# Mutating a minibinder against a streptococcal HipA-like protein

The target is a HipA-like C-terminal domain-containing protein from Streptococcus.

Target sequence: MKKELAEIGFSEAELDSIFARLFEIDRLTLNVDRHWNNFGIIFSKDEPPYLLTLFDFGYSLGVTFPRTMPTHVAIRKSKAMTVSKSFDKQCELAGTFSFDIQDSFIEFLKNRKTREAHIFLSRINKYYN

Starting minibinder: PDPSEAQYYVEFFAPDGGRIEVYIFDAIEFFPDRDLYEAMLDNMLAETVRRPGFERAEWRRLR

Structure prediction before any mutation:
Amino acid sequence: MKKELAEIGFSEAELDSIFARLFEIDRLTLNVDRHWNNFGIIFSKDEPPYLLTLFDFGYSLGVTFPRTMPTHVAIRKSKAMTVSKSFDKQCELAGTFSFDIQDSFIEFLKNRKTREAHIFLSRINKYYN
Amino acid sequence: PDPSEAQYYVEFFAPDGGRIEVYIFDAIEFFPDRDLYEAMLDNMLAETVRRPGFERAEWRRLR
């Protein structure tokens, strides 16, 4: 994948930045369906190419597991798929990226009672606290 | 895929008047907390438009 994108015109630095961001969001959301067909690339005349894939999170936060599954099991059974089964390994390979997560979003998560919101808050606390 | 089958529509606006349209399919089939999904969408759009080349972005639910 990186090799093919480099042949299209992405520099190695641009590719690392793109995948660092992509793999960080997948790690925070436990996205288990990040296959190579679910991202797009925006080309512009005067700006670096941009990866437009942050919106494919319908298979995230353990939502495909039975509703009765405990939160910690749903987290443990979530596996990455793009270049590794480990979310941490994918981020290690692509480099460091950190989102600026708004306090209002964290408060929003704290006020929800769903397993998916509890998982997301747990992931944020793990990597950003 | 048929655009009429999409669940969400996202539009990005460039400063030069360009538009980029994204249709989201089947992404929320198993996501029971729709409010959380939409909050995530809001946050990802806000993050995206902080980058050069975008002026604003909007989304709407289609089904």

All structures and binding changes described here come from computational prediction, and none is measured.

## Variant 1

With I20→Q/D33→Y/D35→P, predicted affinity falls sharply. In the starting binder, I20 rests against target I42, D33 and D35 form salt bridges with target R112, and D33 hydrogen-bonds to target T114. The variant has no reliable binding pose. Removing both carboxylates, placing proline in the helix or making a hydrophobic contact polar could each be responsible.

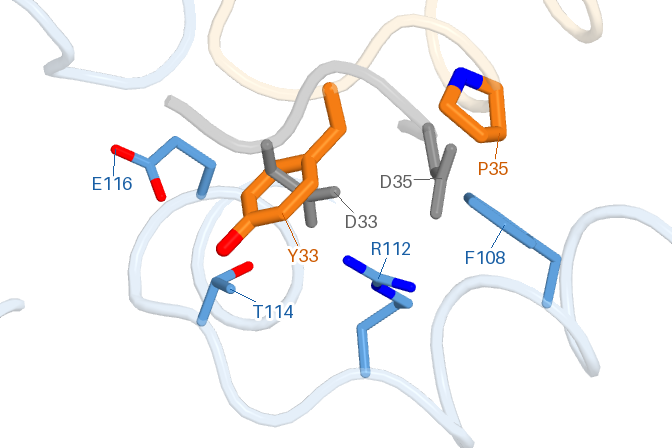
D33→Y and D35→P near target R112 and T114, with old side chains in gray, new ones in orange and target residues in blue. Only one of the repeated predictions is pictured each time, with dashes for its possible hydrogen bonds; the discussion ignores those that don't recur across predictions.

## Variant 2

E47→V/R51→W/P52→N leaves predicted affinity about level with the start. Binder V47 keeps the contact with target F99, and N52 meets target Y50. Tryptophan removes the like-charge pairing of binder R51 with target R21 and reaches target I18 and L54. Losses elsewhere, including a hydrogen bond from binder Y37, may offset these gains. The starting design stays.

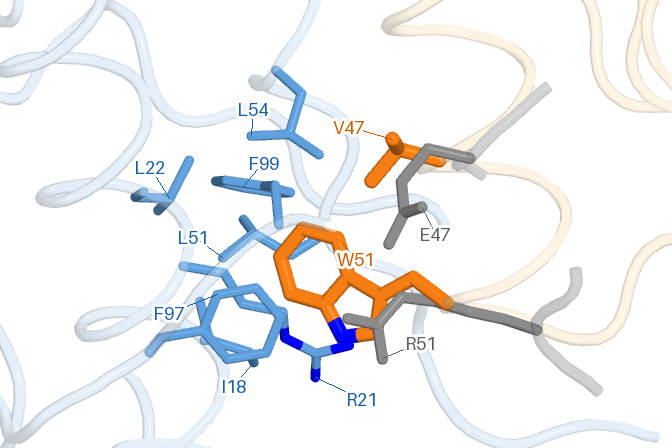
R51→W and E47→V beside target I18, R21, L54 and F99.

## Variant 3

D35→E/P52→Q performs much like the starting design in silico and is not adopted. The binder's longer glutamate preserves the salt bridge with target R112, while position 52 moves from target E47 to target Y50. Both mutations appear tolerated.

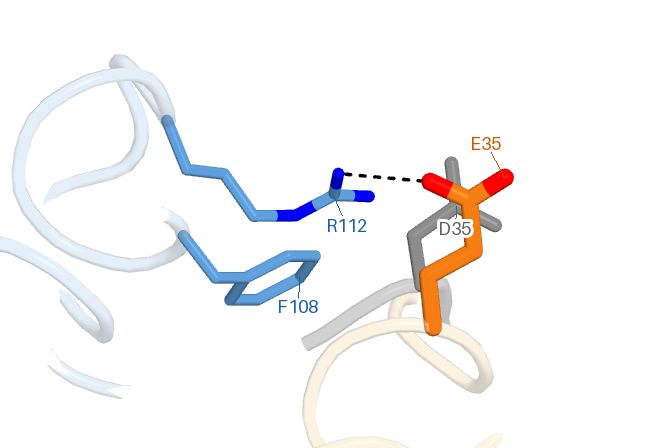
D35→E next to target F108 and R112.

## Variant 4

D35→E/M40→F/P52→Q is predicted to bind far more tightly than the start and becomes the best design so far. It differs from variant 3 only at binder position 40, which isolates the phenylalanine's contribution.

Methionine touches target F57, L61 and F120. Phenylalanine keeps F57 and F120, gives up L61, and reaches I25 and F105. A rigid, flat ring probably fills this largely aromatic pocket better than a flexible chain does. All three mutations are carried forward.

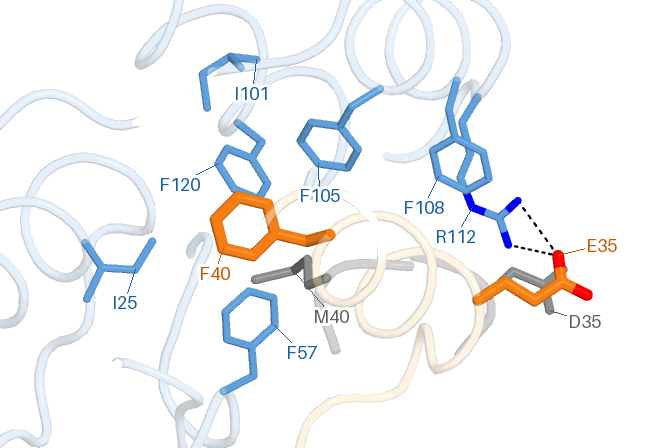
M40→F and D35→E with target I25, F57, F105, R112 and F120.

## Variant 5

The modelled interface deteriorates markedly with F31→W/A39→Q/R51→L, so variant 4 stays. Binder W31 hydrogen-bonds to the backbone of target F57 but loses the phenylalanine's contacts with target V63 and E116. Leucine cannot reproduce the bonds of binder R51 to target D100 and the S98 backbone, and Q39 puts a polar group against target F105 and F108. The pose also shifts, and no single cause can be assigned.

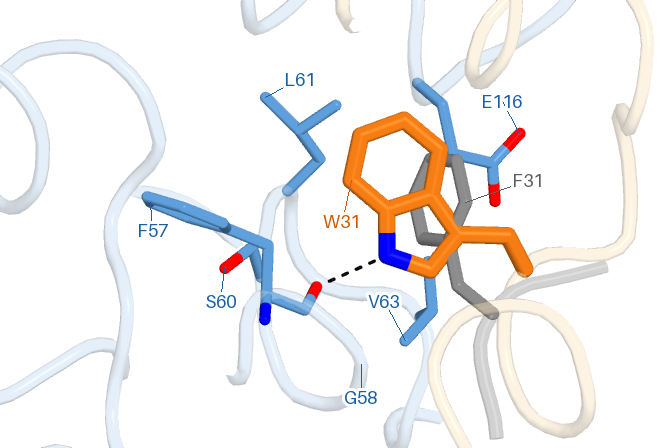
F31→W among target F57, G58, L61 and V63.

## Variant 6

V10→I/I28→A/T48→I makes no appreciable difference to predicted affinity and is set aside. Binder I10 only grazes target L54, and position 28 has no consistent contact before or after. At binder position 48, isoleucine stays against target Y50 and trades L52 for L54, exchanging one hydrophobic neighbour for another.

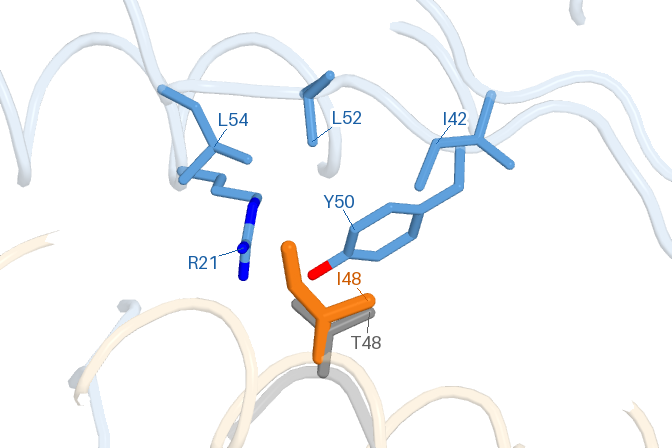
T48→I near target Y50, L52 and L54.

## Variant 7

With D26→N/A46→S/T48→I, predicted affinity again holds steady, leaving variant 4 in place. Binder N26 forms a backbone hydrogen bond with target D56, S46 bonds to target Q102, and I48 retains target Y50. New hydrogen bonds need not bring a net gain, since polar groups give up bonds to water to make them.

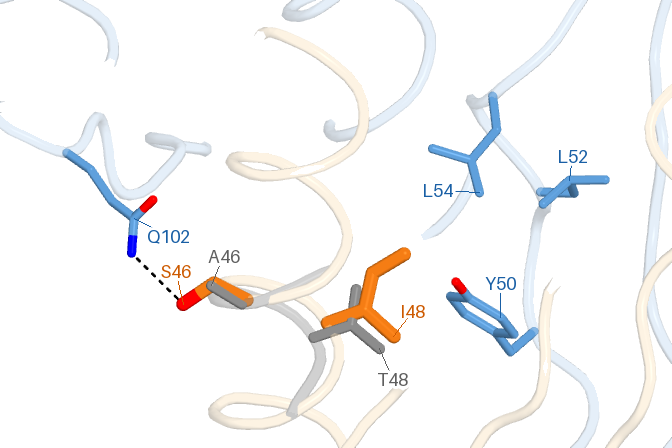
T48→I and A46→S with target Y50, L52, L54 and Q102.

## Variant 8

P1→M/V10→I/I28→A outperforms variant 4 in silico and is carried forward. Binder M1 makes no consistent contact, while I10 and A28 merely brush target L54 and G58. Binder V22 and I24 now lie against target F55, suggesting a small resettling of the strand. Variant 6 shares two of these mutations without benefit, however, and the contacts do not clearly explain the gain.

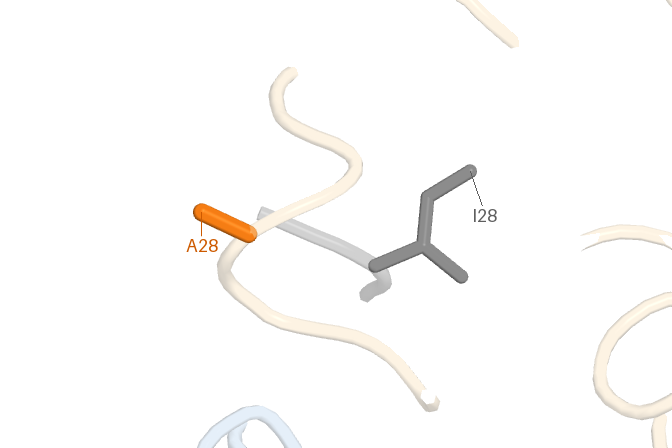
I28→A, with no target residue near enough to be drawn.

## Variant 9

Predicted affinity decreases steeply with F40→I/E47→R/Q52→Y, and variant 8 remains the best design so far. No dependable pose emerges. Isoleucine removes the binder's ring from the aromatic pocket, arginine reverses the charge that pairs with target R21, and tyrosine adds bulk beside target I42 and Y50. Variant 4 makes the missing ring a reasonable suspect, though it is not isolated here.

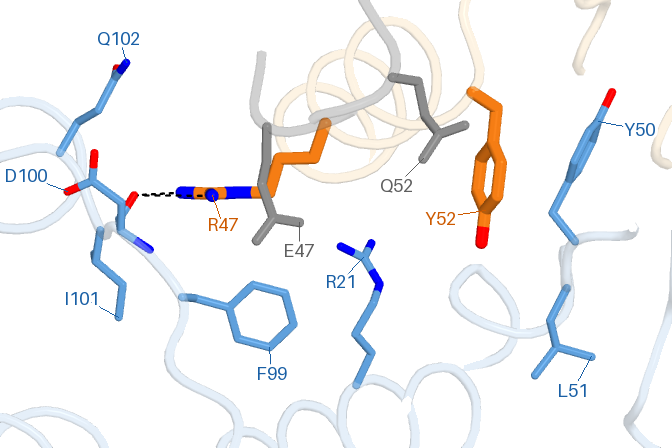
E47→R and Q52→Y near target R21, Y50, F99 and D100.

## Variant 10

E29→A/E47→D/T48→N is predicted to bind more weakly than variant 8, which is retained. Binder D47, shorter than glutamate, loses the salt bridge to target R21 and the hydrogen bond to target Y50 while remaining near the like-charged target D100. Binder N48 also loses a bond to Y50. The pose shifts, and binder position 29 no longer bonds to target N38 or the backbone of D56 and F57.

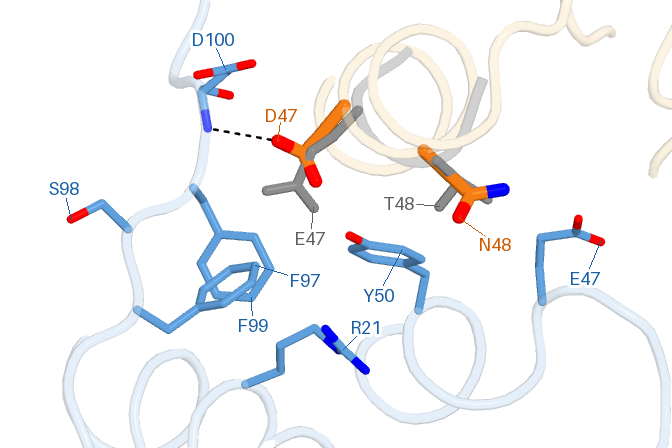
E47→D and T48→N beside target R21, Y50, F99 and D100.

## Variant 11

I20→L/Q52→L underperforms variant 8 by a wide margin in silico and is discarded. Both binder leucines keep their predecessors' partners: target I42 for position 20, and I42 and Y50 for position 52. Elsewhere, binder F12, L36 and F54 lose contacts while others form. These rearrangements do not readily account for so large a decline.

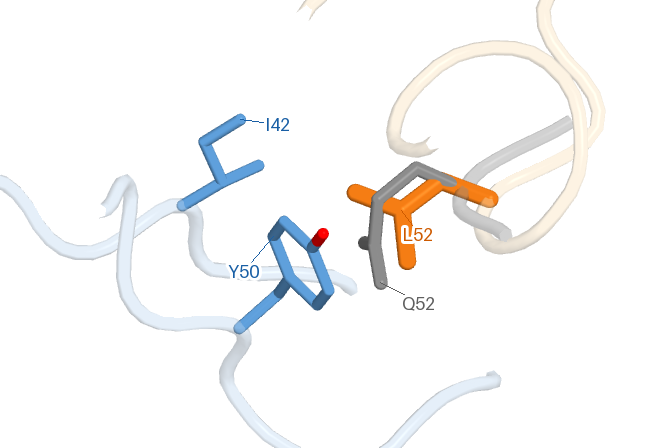
Q52→L next to target I42 and Y50.

## Variant 12

Under L36→I/E47→D/T48→L, the modelled interface deteriorates, so variant 8 stays. Binder I36 leaves target F105 but reaches L109, A117 and F120. As in variant 10, binder D47 lacks the bonds to target R21 and Y50, and the pose shifts. Binder L48 moves from target Y50 to F55, and F40 loses target I25. Broader contact at one position may not make up for displacement at others.

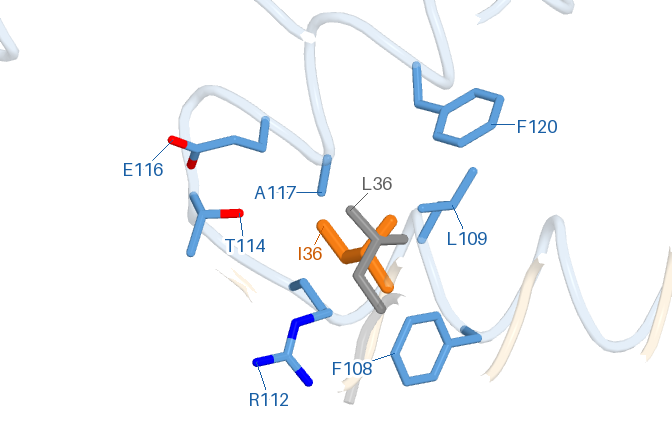
L36→I among target F108, L109, E116, A117 and F120.

## Variant 13

Predicted affinity rises with Q7→Y/T48→I, making this the best design so far. Binder position 7 has no consistent contact in either form. Isoleucine gives up the threonine's hydrogen bond to target Y50 but nestles against Y50, L52 and L54, a patch suited to a nonpolar side chain. Variants 6 and 7 carry T48→I without a gain, so any benefit probably depends on context. Binder E47 also loses its salt bridge to target R21, suggesting that this bridge is dispensable.

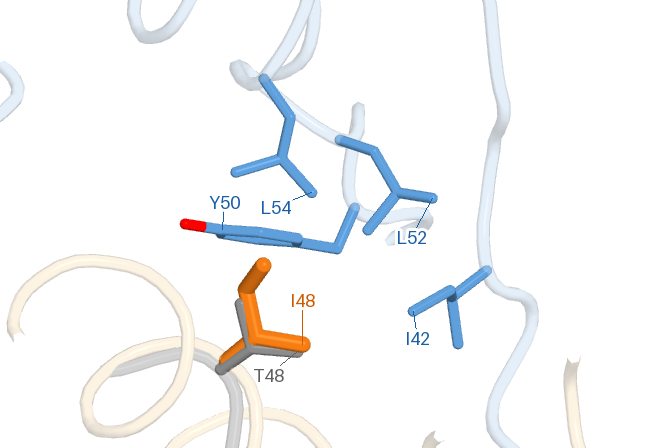
T48→I with target I42, Y50, L52 and L54.

## Variant 14

E29→V/P32→R lowers predicted affinity relative to variant 13 and is dropped. Binder V29 still touches target F55 but loses the backbone pairing with D56 and F57. Valine has the same backbone groups as glutamate, so the loop has probably moved. Binder R32 gains a hydrogen bond to the backbone of target V63, but sits near the like-charged target R67.

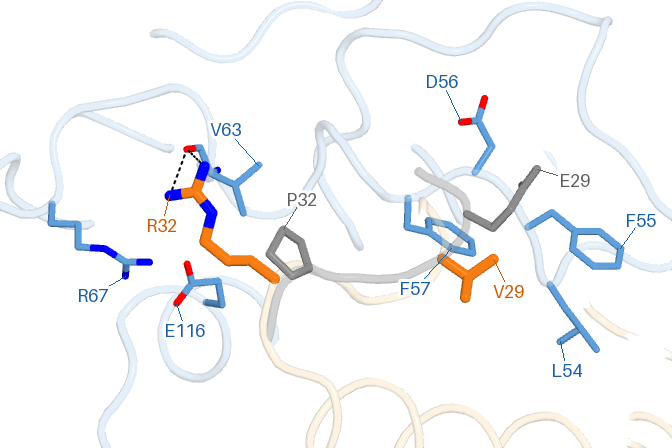
E29→V and P32→R near target D56, F57, V63 and R67.

## Variant 15

F12→L/E35→D/Q52→L is predicted to bind much more weakly, leaving variant 13 ahead. Binder L12 loses an already marginal contact, and D35 keeps the salt bridge to target R112. The leucine at binder position 52 leaves target I42 and Y50, and the binder's loop loses backbone bonds to target D56 and G58. Q52→L is shared with variant 11, which casts suspicion on it, although it is never tested alone.

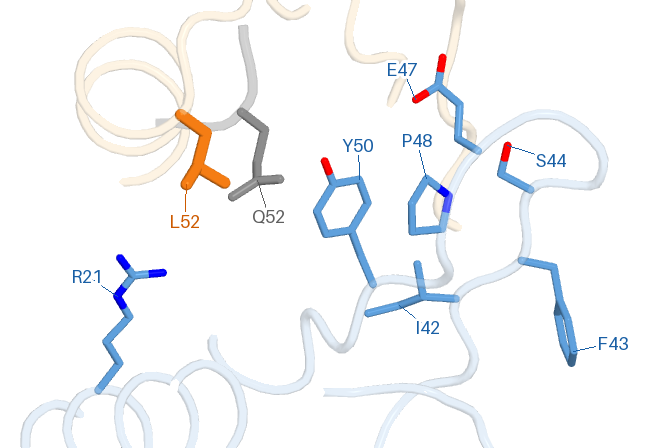
Q52→L in the vicinity of target R21, I42 and Y50.

## Variant 16

With I10→W/I48→V/R51→V, predicted affinity falls far below that of variant 13, which is kept. Binder W10 spreads over target L52, L54 and F55, but the smaller V48 retains only L52, giving up Y50 and L54. Binder V51 loses the arginine's contact with target F97 and its bond to the S98 backbone. Added bulk on the strand apparently fails to compensate for trimming the helix.

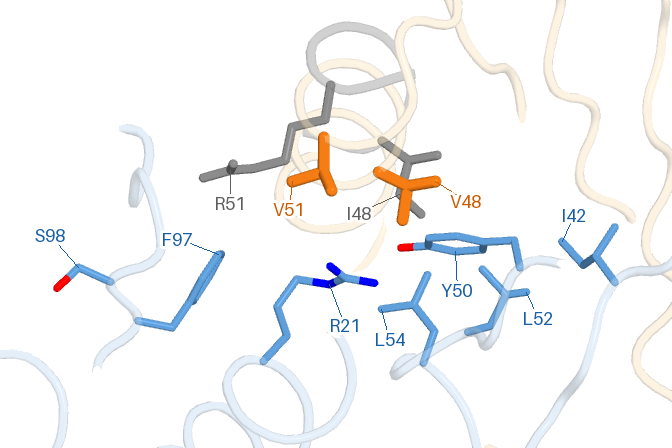
R51→V and I48→V with target R21, Y50, L52, F97 and S98.

## Variant 17

The modelled interface deteriorates severely with D33→E/A39→F/Q52→R, and variant 13 stands. No credible pose remains to inspect, but each mutation enlarges a contacting binder side chain. D33 pairs with target R112, A39 fits against target F105 and F108, and Q52 lies on target I42 and Y50. Crowding is plausible, especially where a ring replaces a methyl group.

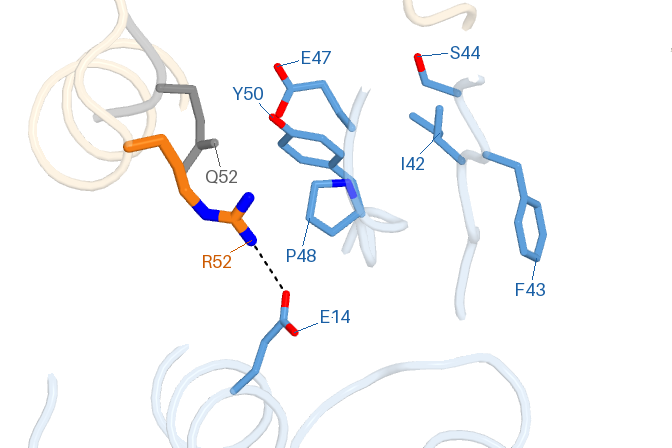
Q52→R near target I42, E47 and Y50.

## Variant 18

E29→R/L41→Q/I48→F greatly underperforms variant 13 in silico and is not kept. Binder R29 turns a like-charge pairing with target D56 into a salt bridge, but loses the backbone bond to target F57. Position 41 stays at the fringe of the interface. Binder F48 meets target I42 and Y50 while abandoning L52 and L54, so a favorable charge may be outweighed by poorer fit.

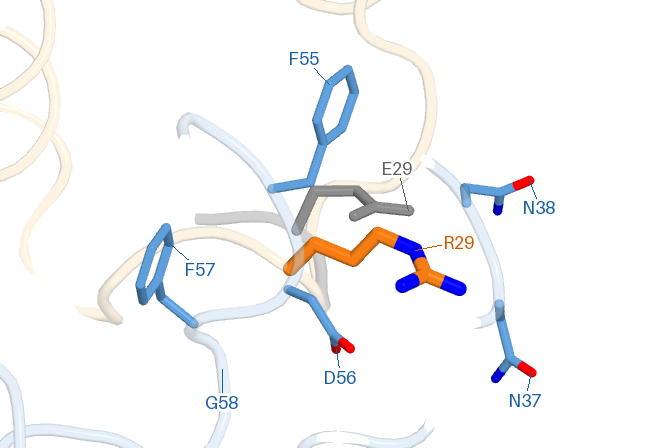
E29→R beside target F55, D56 and F57.

## What the target favors

The best design overall is variant 13, with a confidently modelled interface and far higher predicted affinity than the start. It carries P1→M/Q7→Y/V10→I/I28→A/D35→E/M40→F/T48→I/P52→Q.

Final sequence: MDPSEAYYYIEFFAPDGGRIEVYIFDAAEFFPDRELYEAFLDNMLAEIVRRQGFERAEWRRLR

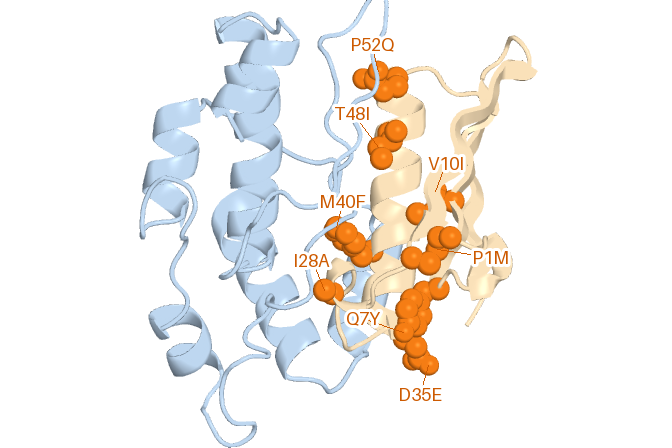
The final complex, with the target in pale blue, the binder in pale orange and side chains that differ from the start as orange spheres.

The predictions favor a hydrophobic helix face anchored by phenylalanine at binder position 40, in the pocket of target I25, F57, F105 and F120. This is the only gain traced to a single mutation. Nearby, they favor keeping binder F31 against target F57 and L61, and L36 and a small A39 against target F105 and F108. Farther along the helix, isoleucine at position 48 suits target Y50, L52 and L54, with Q52 beside target I42 and Y50.

Around this core, the predictions favor acidic binder residues at 33 and 35 facing target R112, and a loop at 28 and 29 that pairs with the backbone of target D56 to G58. Binder E47 and R51 are worth retaining near target F97 to D100, although the starting design tolerates valine and tryptophan there.

The changes to avoid, each seen only alongside other mutations, are larger residues at binder position 39, replacements for E29, aspartate or arginine at 47, leucine or valine at 51, and leucine, tyrosine or arginine at 52. An added salt bridge or hydrogen bond does not reliably raise predicted affinity, and preserving the helix's fit and the loop's backbone pairing appears to matter more.